Interviewer: Which surface of the target does the binder cover?

Designer: The target is a cytosolic protein from Staphylococcus aureus. A strand of the 73-residue minibinder pairs with an exposed target strand, and its side chains reach toward the neighbouring helix. Every structure and binding outcome here comes from prediction, with nothing measured.

Interviewer: The target sequence is: MQIIISFFSDVVNRFNYSHGLSLKERENLAYTLFTLEEHTTYLSELSLGDVFTVTLYIYDYDYKRLHLFLTLTKEDGTLASTNEVMMMGINQHTRRSDAFPESFSTQIAHYYKNQPTITWPEQLGHKIAIPHKGALK

The starting binder is: MSLYSEFSVRYRLGPGDDDERLRALMAFYREFMRFFEDAAEDDDDDDLDGEEFRRAFESNFRRFFQRFFLRNA

Predicted complex (target, then binder):
């Protein structure tokens, strides 16, 4: 199942790449994004030949951090996996956190405003825990 | 009805998915290294600051690469 994490990372990279932080843009701006933490859930298995879609949502952001939620949905609509990511902007010269470049900031704000409205699945912000003891009985 | 913008990618799970992903990562790595080399050229004196910057950049790339493909090697 490590392959599933690769699909999530691919979509995150494609998103940032197309919204003002391609490799050339990061180079020109001396700027990058680091993943601070992530959480992946596995809800249903995938089989060879399955078609699926990974969709990216911005849950929240500020001037230097980007909180993403991604869903992996099978062709029949089954939610098979989720990925929640916190990313932070890094100035490559100082190696410290720094505000998003204006182009990136503008483009993610536009996406946030215009992205689909969904009901957030319970996996968003989910704490890893063993269910209540009584429920197991 | 509002017009929505959705960022999504469609995949098919196949035997070559690892190869395709590795190919994509290698393309990313080539661009990453070109970026690092181009940034070093801006200094124009082959100084130790350029090498220190390169090491920092490679360390961050290595973490990303390990997380993406080589975590359990």
């Amino acid at each position: 199942m490590q392959i599933i994490i690769s699909f999530f990372s691919d979509v995150v990279n494609r998103f940032n790449y197309s919204h003002g932080l391609s490799l050339k843009e990061r180079e020109n701006l001396a700027y990058t994004l680091f993943t601070l933490e992530e959480h992946t859930t596995y809800l249903s298995e995938l089989s060879l030949g399955d078609v699926f879609t990974v969709t990216l949502y911005i849950y929240d952001y500020d001037y230097k951090r980007l909180h993403l939620f991604l869903t992996l949905t099978k062709e029949d609509g089954t939610l098979a996996s989720t990925n929640e990511v916190m990313m932070m902007g890094i100035n490559q010269h100082t190696r410290r956190s720094d505000a998003f470049p204006e182009s990136f900031s503008t483009q993610i704000a536009h996406y946030y405003k215009n992205q689909p409205t969904i009901t957030w699945p319970e996996q968003l912000g989910h704490k890893i825990a063993i269910p209540h003891k009584g429920a197991l009985k | 009805m509002s017009l929505y913008s959705e960022f999504s990618v469609r995949y098919r799970l196949g035997p070559g998915d690892d190869d395709e992903r590795l190919r994509a990562l290698m393309a990313f790595y080539r661009e990453f290294m070109r970026f690092f080399e181009d940034a070093a050229e801006d200094d124009d004196d082959d100084d130790l600051d350029g090498e220190e910057f390169r090491r920092a950049f490679e360390s961050n790339f290595r973490r990303f690469f390990q997380r993406f493909f080589l975590r359990n090697a």

Trial 1 makes Ser8→Phe/Phe68→Ile in the binder. What happens?

Designer: Predicted affinity is about the same, so the parent sequence, meaning the best design so far, stays. On the binder's strand, Ser8 touches target Thr55, and phenylalanine reaches Thr53 as well. Position 68, in the second helix, has no lasting contact either way. The pose shifts and binder Glu6 gains a hydrogen bond to target Tyr57, without evident benefit.

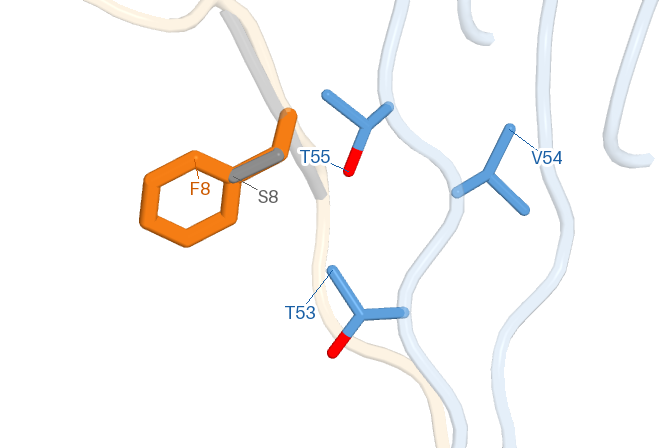
Ser8→Phe beside target Thr53, Val54 and Thr55, with the old side chain gray, the new one orange and target residues blue. Only one of the repeated predictions is pictured each time, with dashes for its possible hydrogen bonds; the text counts only contacts that most of the models share.

Interviewer: What about Val9→Leu/Arg67→Gln in trial 2?

Designer: There is no real change in predicted affinity. Leucine, like valine, lies against target Val11 and Arg14 and keeps the backbone hydrogen bond with Val54. In a shifted pose, Gln67 meets target Ser6, whereas the arginine has no regular partner.

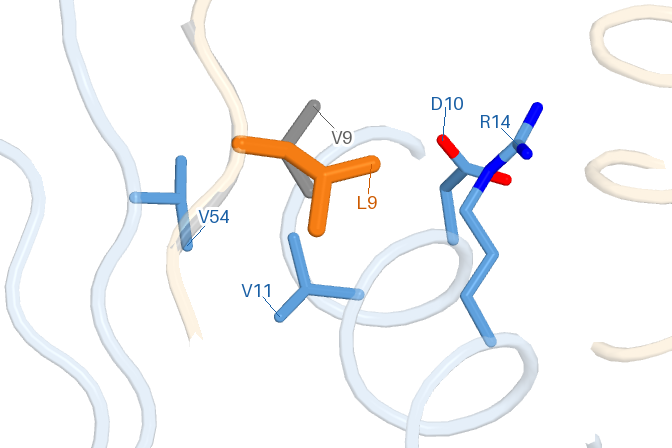
Val9→Leu with target Asp10, Val11, Arg14 and Val54.

Interviewer: And trial 3, Tyr11→Lys/Arg12→His/Phe64→Gln?

Designer: Predicted affinity is lower, and the binder can no longer be placed reliably. In the parent sequence, Tyr11 nestles among target Phe7, Val11, Phe52 and Val54 and hydrogen-bonds to Asp10. Binder Arg12 bonds to the backbone of target Gly49, and binder Phe64 touches target Asn13. Putting charged lysine in the tyrosine's greasy site is a plausible cause, but three simultaneous mutations leave that open.

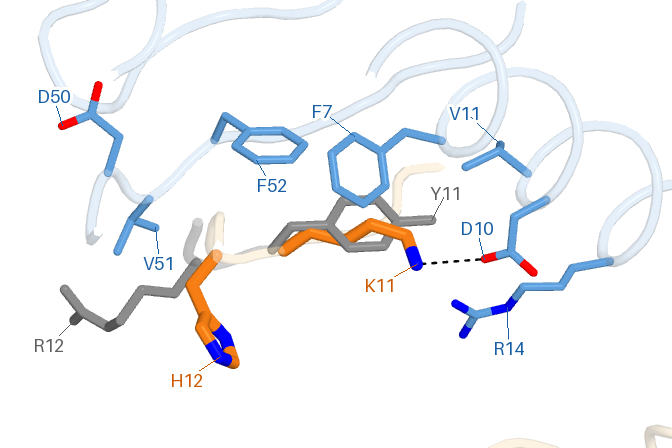
Tyr11→Lys/Arg12→His near target Phe7, Asp10, Val11, Val51 and Phe52.

Interviewer: Trial 4 is Arg34→Tyr alone. How does it fare?

Designer: It leaves predicted affinity essentially level. Neither residue at this first-helix position stays in contact with the target, although the pose moves and binder Arg67 comes against target Ile5.

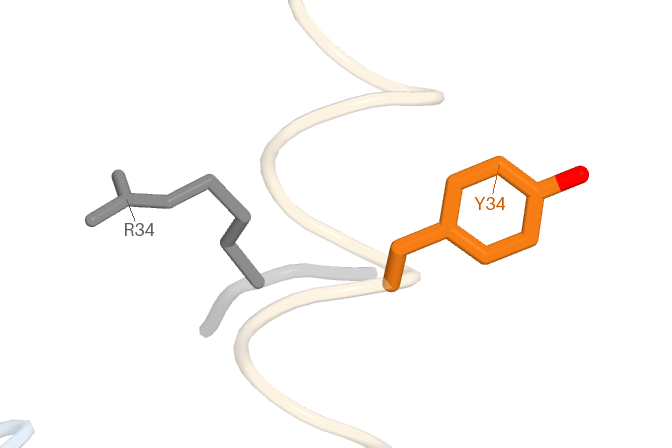
Arg34→Tyr, with the old binder laid onto the new pose and no target residue close enough to draw.

Interviewer: What does Ser5→Leu/Arg21→His/Asn72→Tyr do in trial 5?

Designer: Predicted affinity holds steady. As the pose shifts, Leu5 keeps the loop's backbone hydrogen bond with target Asn114 and adds packing against that residue and Tyr111. His21 meets target Phe7, where arginine only grazes Asp10, and position 72 stays unengaged. Extra contacts alone need not improve a design.

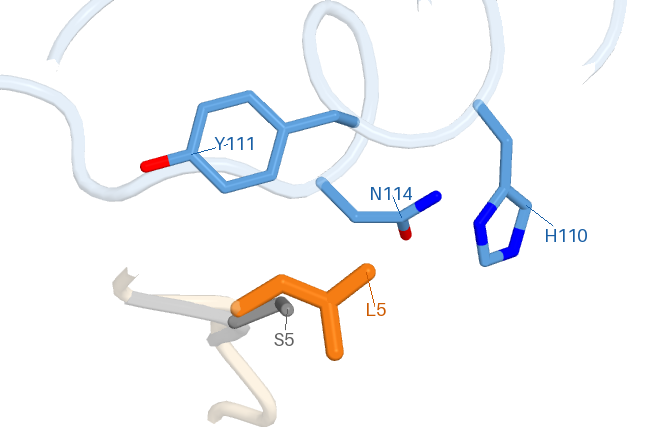
Ser5→Leu beside target His110, Tyr111 and Asn114.

Interviewer: Trial 6 brings Ser5→Gln/Glu6→Ala/Pro15→Glu. With what result?

Designer: Much the same predicted affinity. Gln5 loses the backbone bond with target Asn114, Ala6 trades target Thr55 for Tyr57 while keeping Pro116, and Glu15 gives up the proline's contact with target Leu48. In the altered pose, binder Ser8 hydrogen-bonds to target Thr55, which may offset the losses.

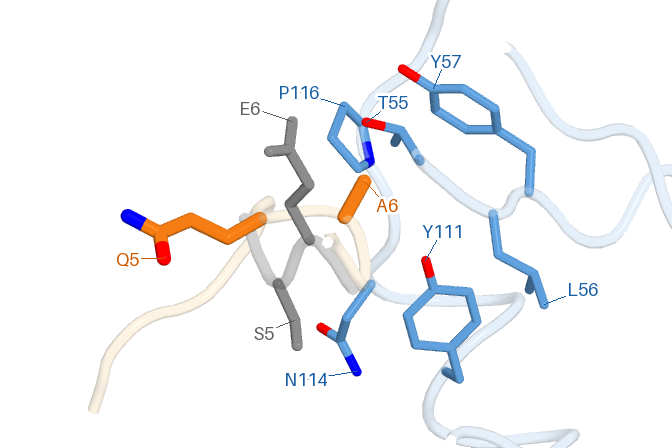
Ser5→Gln/Glu6→Ala near target Thr55, Tyr57, Asn114 and Pro116.

Interviewer: How about Val9→Leu by itself, in trial 7?

Designer: Predicted affinity is again comparable, so the starting binder remains the parent sequence. The contacts with target Val11, Arg14 and Val54 all persist. Strand pairing uses the backbone, and the site apparently accommodates either aliphatic side chain.

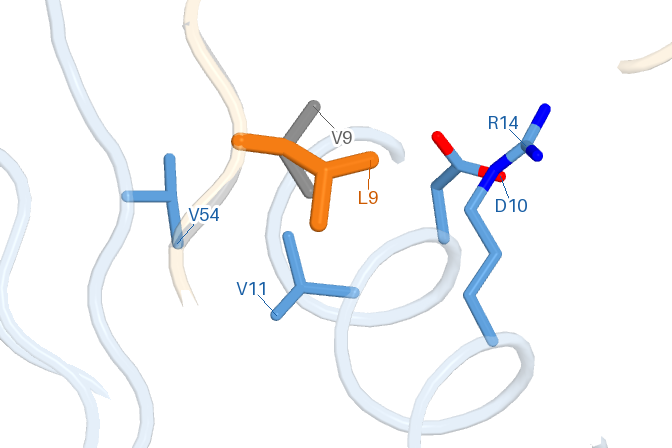
Val9→Leu among target Asp10, Val11, Arg14 and Val54.

Interviewer: What comes of trial 8, Tyr4→Leu/Phe32→Gln?

Designer: Predicted affinity is higher, and both mutations enter the parent sequence. Tyr4 rests on target Pro116, while leucine only skims that area. In the first helix, Phe32 has no stable partner, but glutamine lies against target Phe34 and hydrogen-bonds to the backbone of Thr35. The pose shifts, bringing binder Leu25 to target Ile5 and binder Tyr29 into a hydrogen bond with target Glu38. Recruiting this helix may explain the gain, though neither mutation is tested alone.

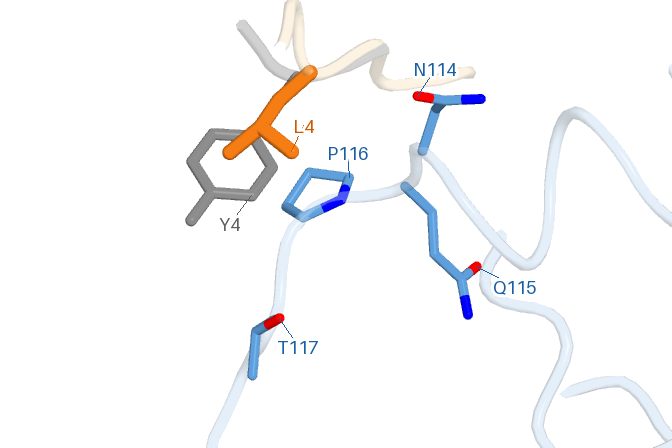
Tyr4→Leu beside target Asn114, Gln115, Pro116 and Thr117.

Interviewer: And Phe57→Tyr/Asn60→Arg in trial 9?

Designer: The pair makes little difference to predicted affinity and is not kept. Both sit in the second helix. Either ring at 57 merely brushes target Leu36, while Arg60 reaches target Glu37, which asparagine does not. Even a new salt bridge from binder Asp49 to target Lys64 brings no net advantage.

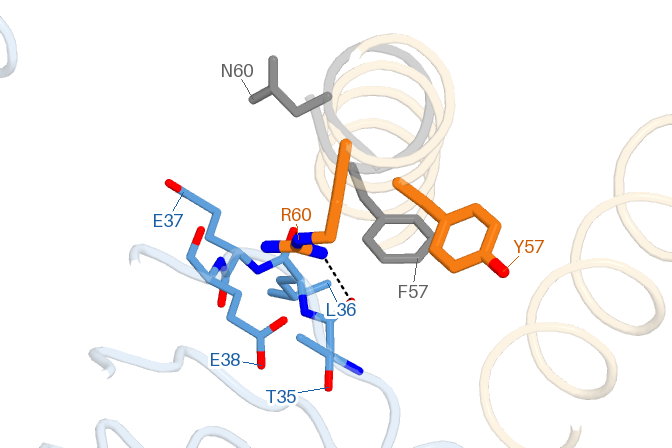
Phe57→Tyr/Asn60→Arg with target Thr35, Leu36, Glu37 and Glu38.

Interviewer: Trial 10 combines Asp18→Thr/Arg21→Val/Gly50→Phe. What follows?

Designer: Predicted affinity is far higher, and all three are carried forward. Thr18 settles against target Ile3, which aspartate hardly reaches. Val21 covers target Ser6, Phe7 and Asp10 as arginine does, but with a compact, uncharged side chain. Phe50 meets target Phe34, where glycine offers nothing.

The pose also changes. Binder Phe28 gains target Asn13, binder Glu31 gains target Leu23, and binder Gln32 leaves target Phe34 to hydrogen-bond with Thr32. The Leu25 and Tyr29 contacts gained in trial 8 disappear. Less charge beside a partly hydrophobic helix and a new aromatic contact could both help, but their shares are unknown.

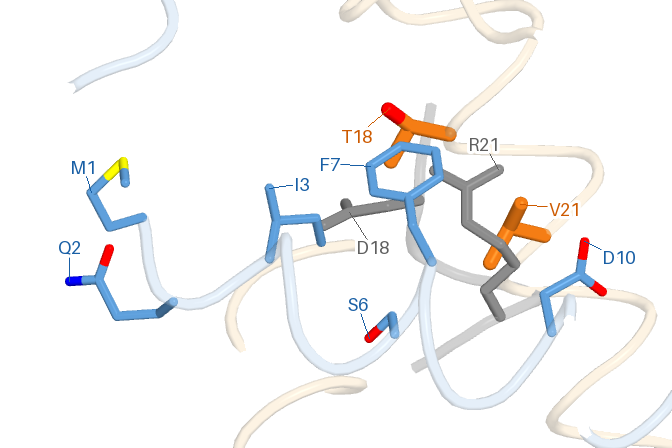
Asp18→Thr/Arg21→Val beside target Ile3, Ser6, Phe7 and Asp10.

Interviewer: How does trial 11, Asp17→Glu/Ala27→Met, turn out?

Designer: It has lower predicted affinity and is set aside. Either acid at 17 just grazes target Phe7, and Met27 loses the alanine's faint touch on target Leu23. Elsewhere, binder Phe35 leaves target Thr32, and a backbone hydrogen bond to target Arg95 passes from binder Ala40 to Phe35. These small changes do not clearly explain the drop.

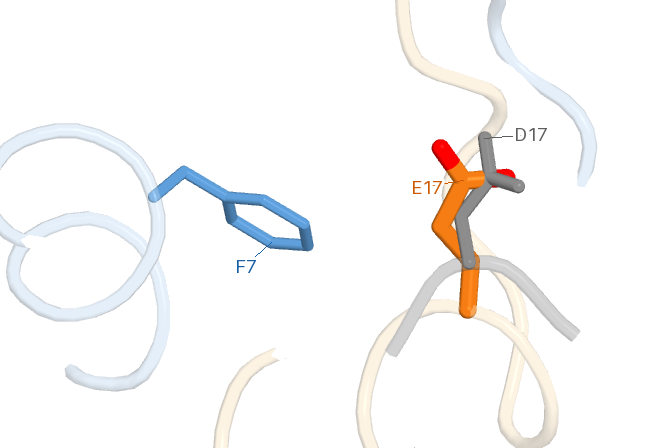
Asp17→Glu near target Phe7.

Interviewer: What about Leu25→Lys/Glu51→Asp in trial 12?

Designer: Predicted affinity is far lower. Lys25 keeps the leucine's contacts with target Ser6 and Ser9, even adding a hydrogen bond to Ser9, while position 51 stays out of steady contact. However, binder Phe28 loses target Asn13, and binder Ala40 loses its bond to target Arg95. Partly burying a charge may cost more than a hydrogen bond repays, though Asp51 could contribute too.

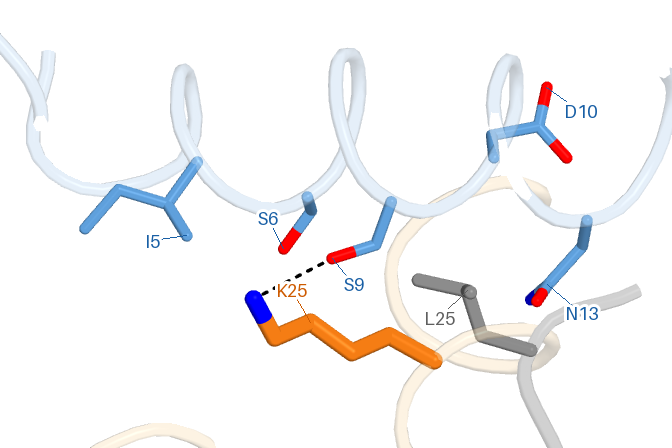
Leu25→Lys with target Ile5, Ser6, Ser9, Asp10 and Asn13.

Interviewer: Trial 13 makes Arg12→Pro/Gln32→Lys. What is the effect?

Designer: Much lower predicted affinity, with no dependable placement of the binder. In the parent sequence, Arg12 lies against target Gly49 and Val51 and bonds to the Gly49 backbone, while Gln32 bonds to target Thr32. Proline lacks an amide hydrogen and restricts the backbone, so it may distort the paired strand. The lysine's part cannot be separated out.

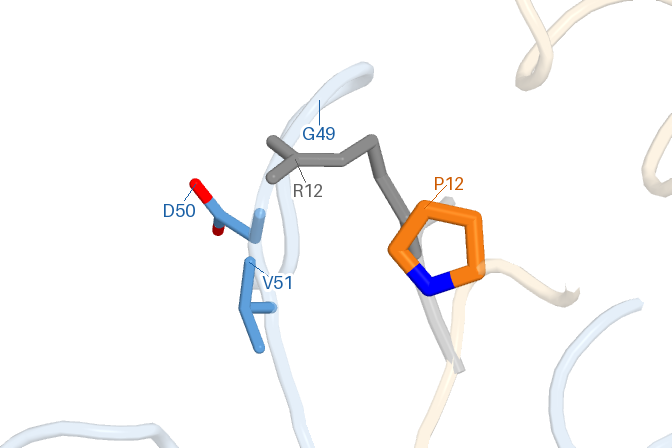
Arg12→Pro beside target Gly49, Asp50 and Val51.

Interviewer: And Ala40→Leu/Asp47→Glu, in trial 14?

Designer: Here too predicted affinity is far lower, so the parent sequence stands. Both lie in the loop between the binder's helices. Leu40 loses the backbone hydrogen bond to target Arg95, and Glu47 loses a marginal contact with that same arginine. The loop's shape may be sensitive, but the contacts alone do not account for so large a fall.

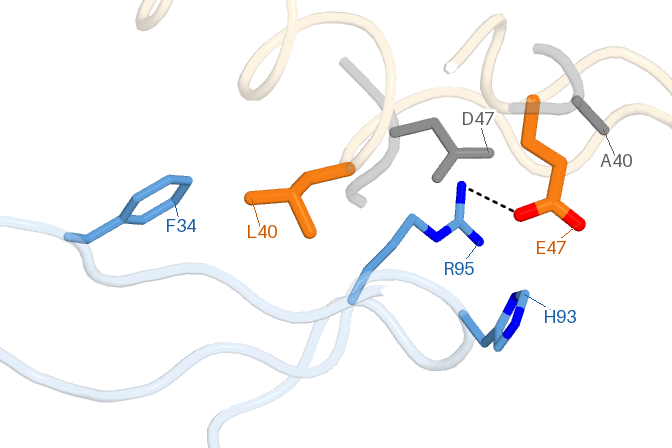
Ala40→Leu/Asp47→Glu near target Phe34, His93 and Arg95, with the old binder laid onto the new pose.

Interviewer: What does Arg67→Met do in trial 15?

Designer: Predicted affinity is higher, and this single mutation joins the parent sequence. Arginine only brushes target Gln2, whereas methionine fits against Gln2 and Ile3. A flexible, nonpolar side chain probably suits this end of the target helix. Farther away, binder Phe28 gains target Leu23, binder Phe36 moves from target Phe34 to Thr32 and Ile90, and binder Ala39 leaves target Arg95, so some benefit may be indirect.

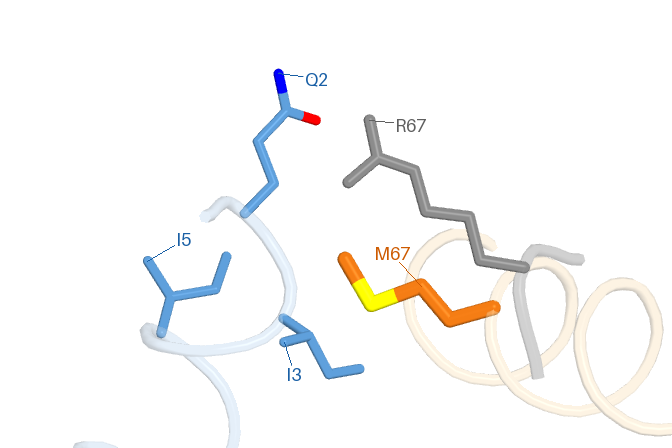
Arg67→Met with target Gln2, Ile3 and Ile5.

Interviewer: Trial 16 is Phe28→His/Phe36→Leu/Asn60→Arg. How does it compare?

Designer: Its predicted affinity is lower. His28 hydrogen-bonds to target Asn13 and Tyr17 but loses the phenylalanine's contact with Leu23. Leu36 touches target Phe34 instead of Thr32 and Ile90, and the previously idle position 60 forms a salt bridge with target Glu38. Binder Leu48 also leaves target Arg95 and Arg96. The new polar bonds seem not to compensate for the lost packing.

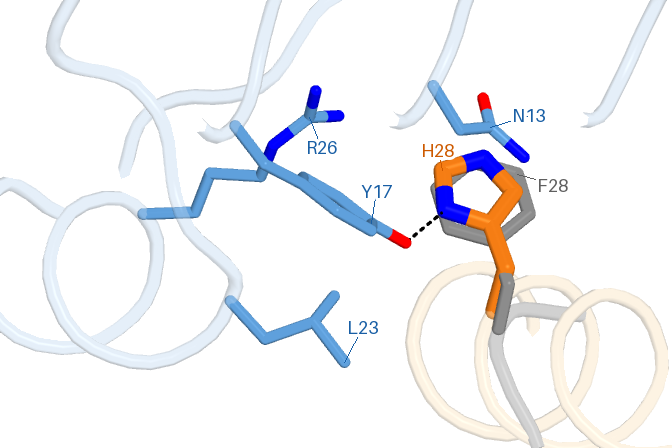
Phe28→His among target Asn13, Tyr17, Leu23 and Arg26.

Interviewer: What happens with Phe7→Gly/Phe28→His/Asn60→Arg in trial 17?

Designer: Predicted affinity comes out lower. Binder Phe7 sits among target Val11, Arg14, Phe15, His19 and Tyr111. Glycine retains only the backbone pairing with target Leu56, and the preceding binder loop loses contacts too. His28 again lacks target Leu23, and Arg60 again pairs with target Glu38. Emptying the pocket probably hurts, but those other two mutations also appear in trial 16, so glycine cannot take all the blame.

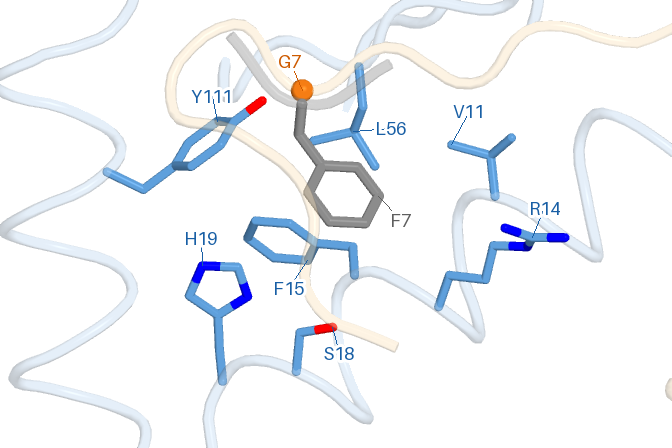
Phe7→Gly with target Val11, Arg14, Phe15, His19, Leu56 and Tyr111.

Interviewer: Which design is best overall?

Designer: The one from trial 15, carrying Tyr4→Leu/Asp18→Thr/Arg21→Val/Phe32→Gln/Gly50→Phe/Arg67→Met. Its predicted affinity is far higher than the starting binder's, and its interface is modelled with confidence.

Its sequence is: MSLLSEFSVRYRLGPGDTDEVLRALMAFYREQMRFFEDAAEDDDDDDLDFEEFRRAFESNFRRFFQMFFLRNA

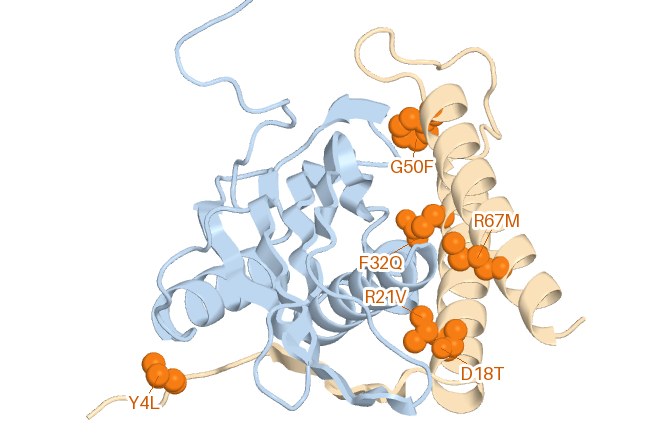
The whole final complex, with the target pale blue, the binder pale orange and side chains that differ from the start as orange spheres.

Interviewer: So what does this target want from a binder?

Designer: The predictions favor an intact strand at binder positions 7 to 13, paired with the target backbone from Gly49 to Leu56. It carries aromatic Phe7 and Tyr11, valine or leucine at 9, Leu13, and arginines at 10 and 12 for bonds to target Glu75 and Gly49.

Against the target's first helix, they favor uncharged binder residues: Thr18, Val21, Leu25, Phe28 and Met67. Binder Gln32 supplies a hydrogen bond to target Thr32, while binder Phe35, Phe36, Phe50 and Phe53 cover the patch around target Thr32, Phe34, Ile90 and Gln92. Of the retained mutations, only Met67 shows its benefit in isolation.

With the caution that these come from combined mutations, the predictions disfavor lysine at binder position 11 or 25, proline at 12, glycine at 7, smaller replacements for Phe28 and Phe36, and enlarging Ala40 and Asp47 together. They generally favor preserving nonpolar packing over trading it for an extra hydrogen bond or salt bridge.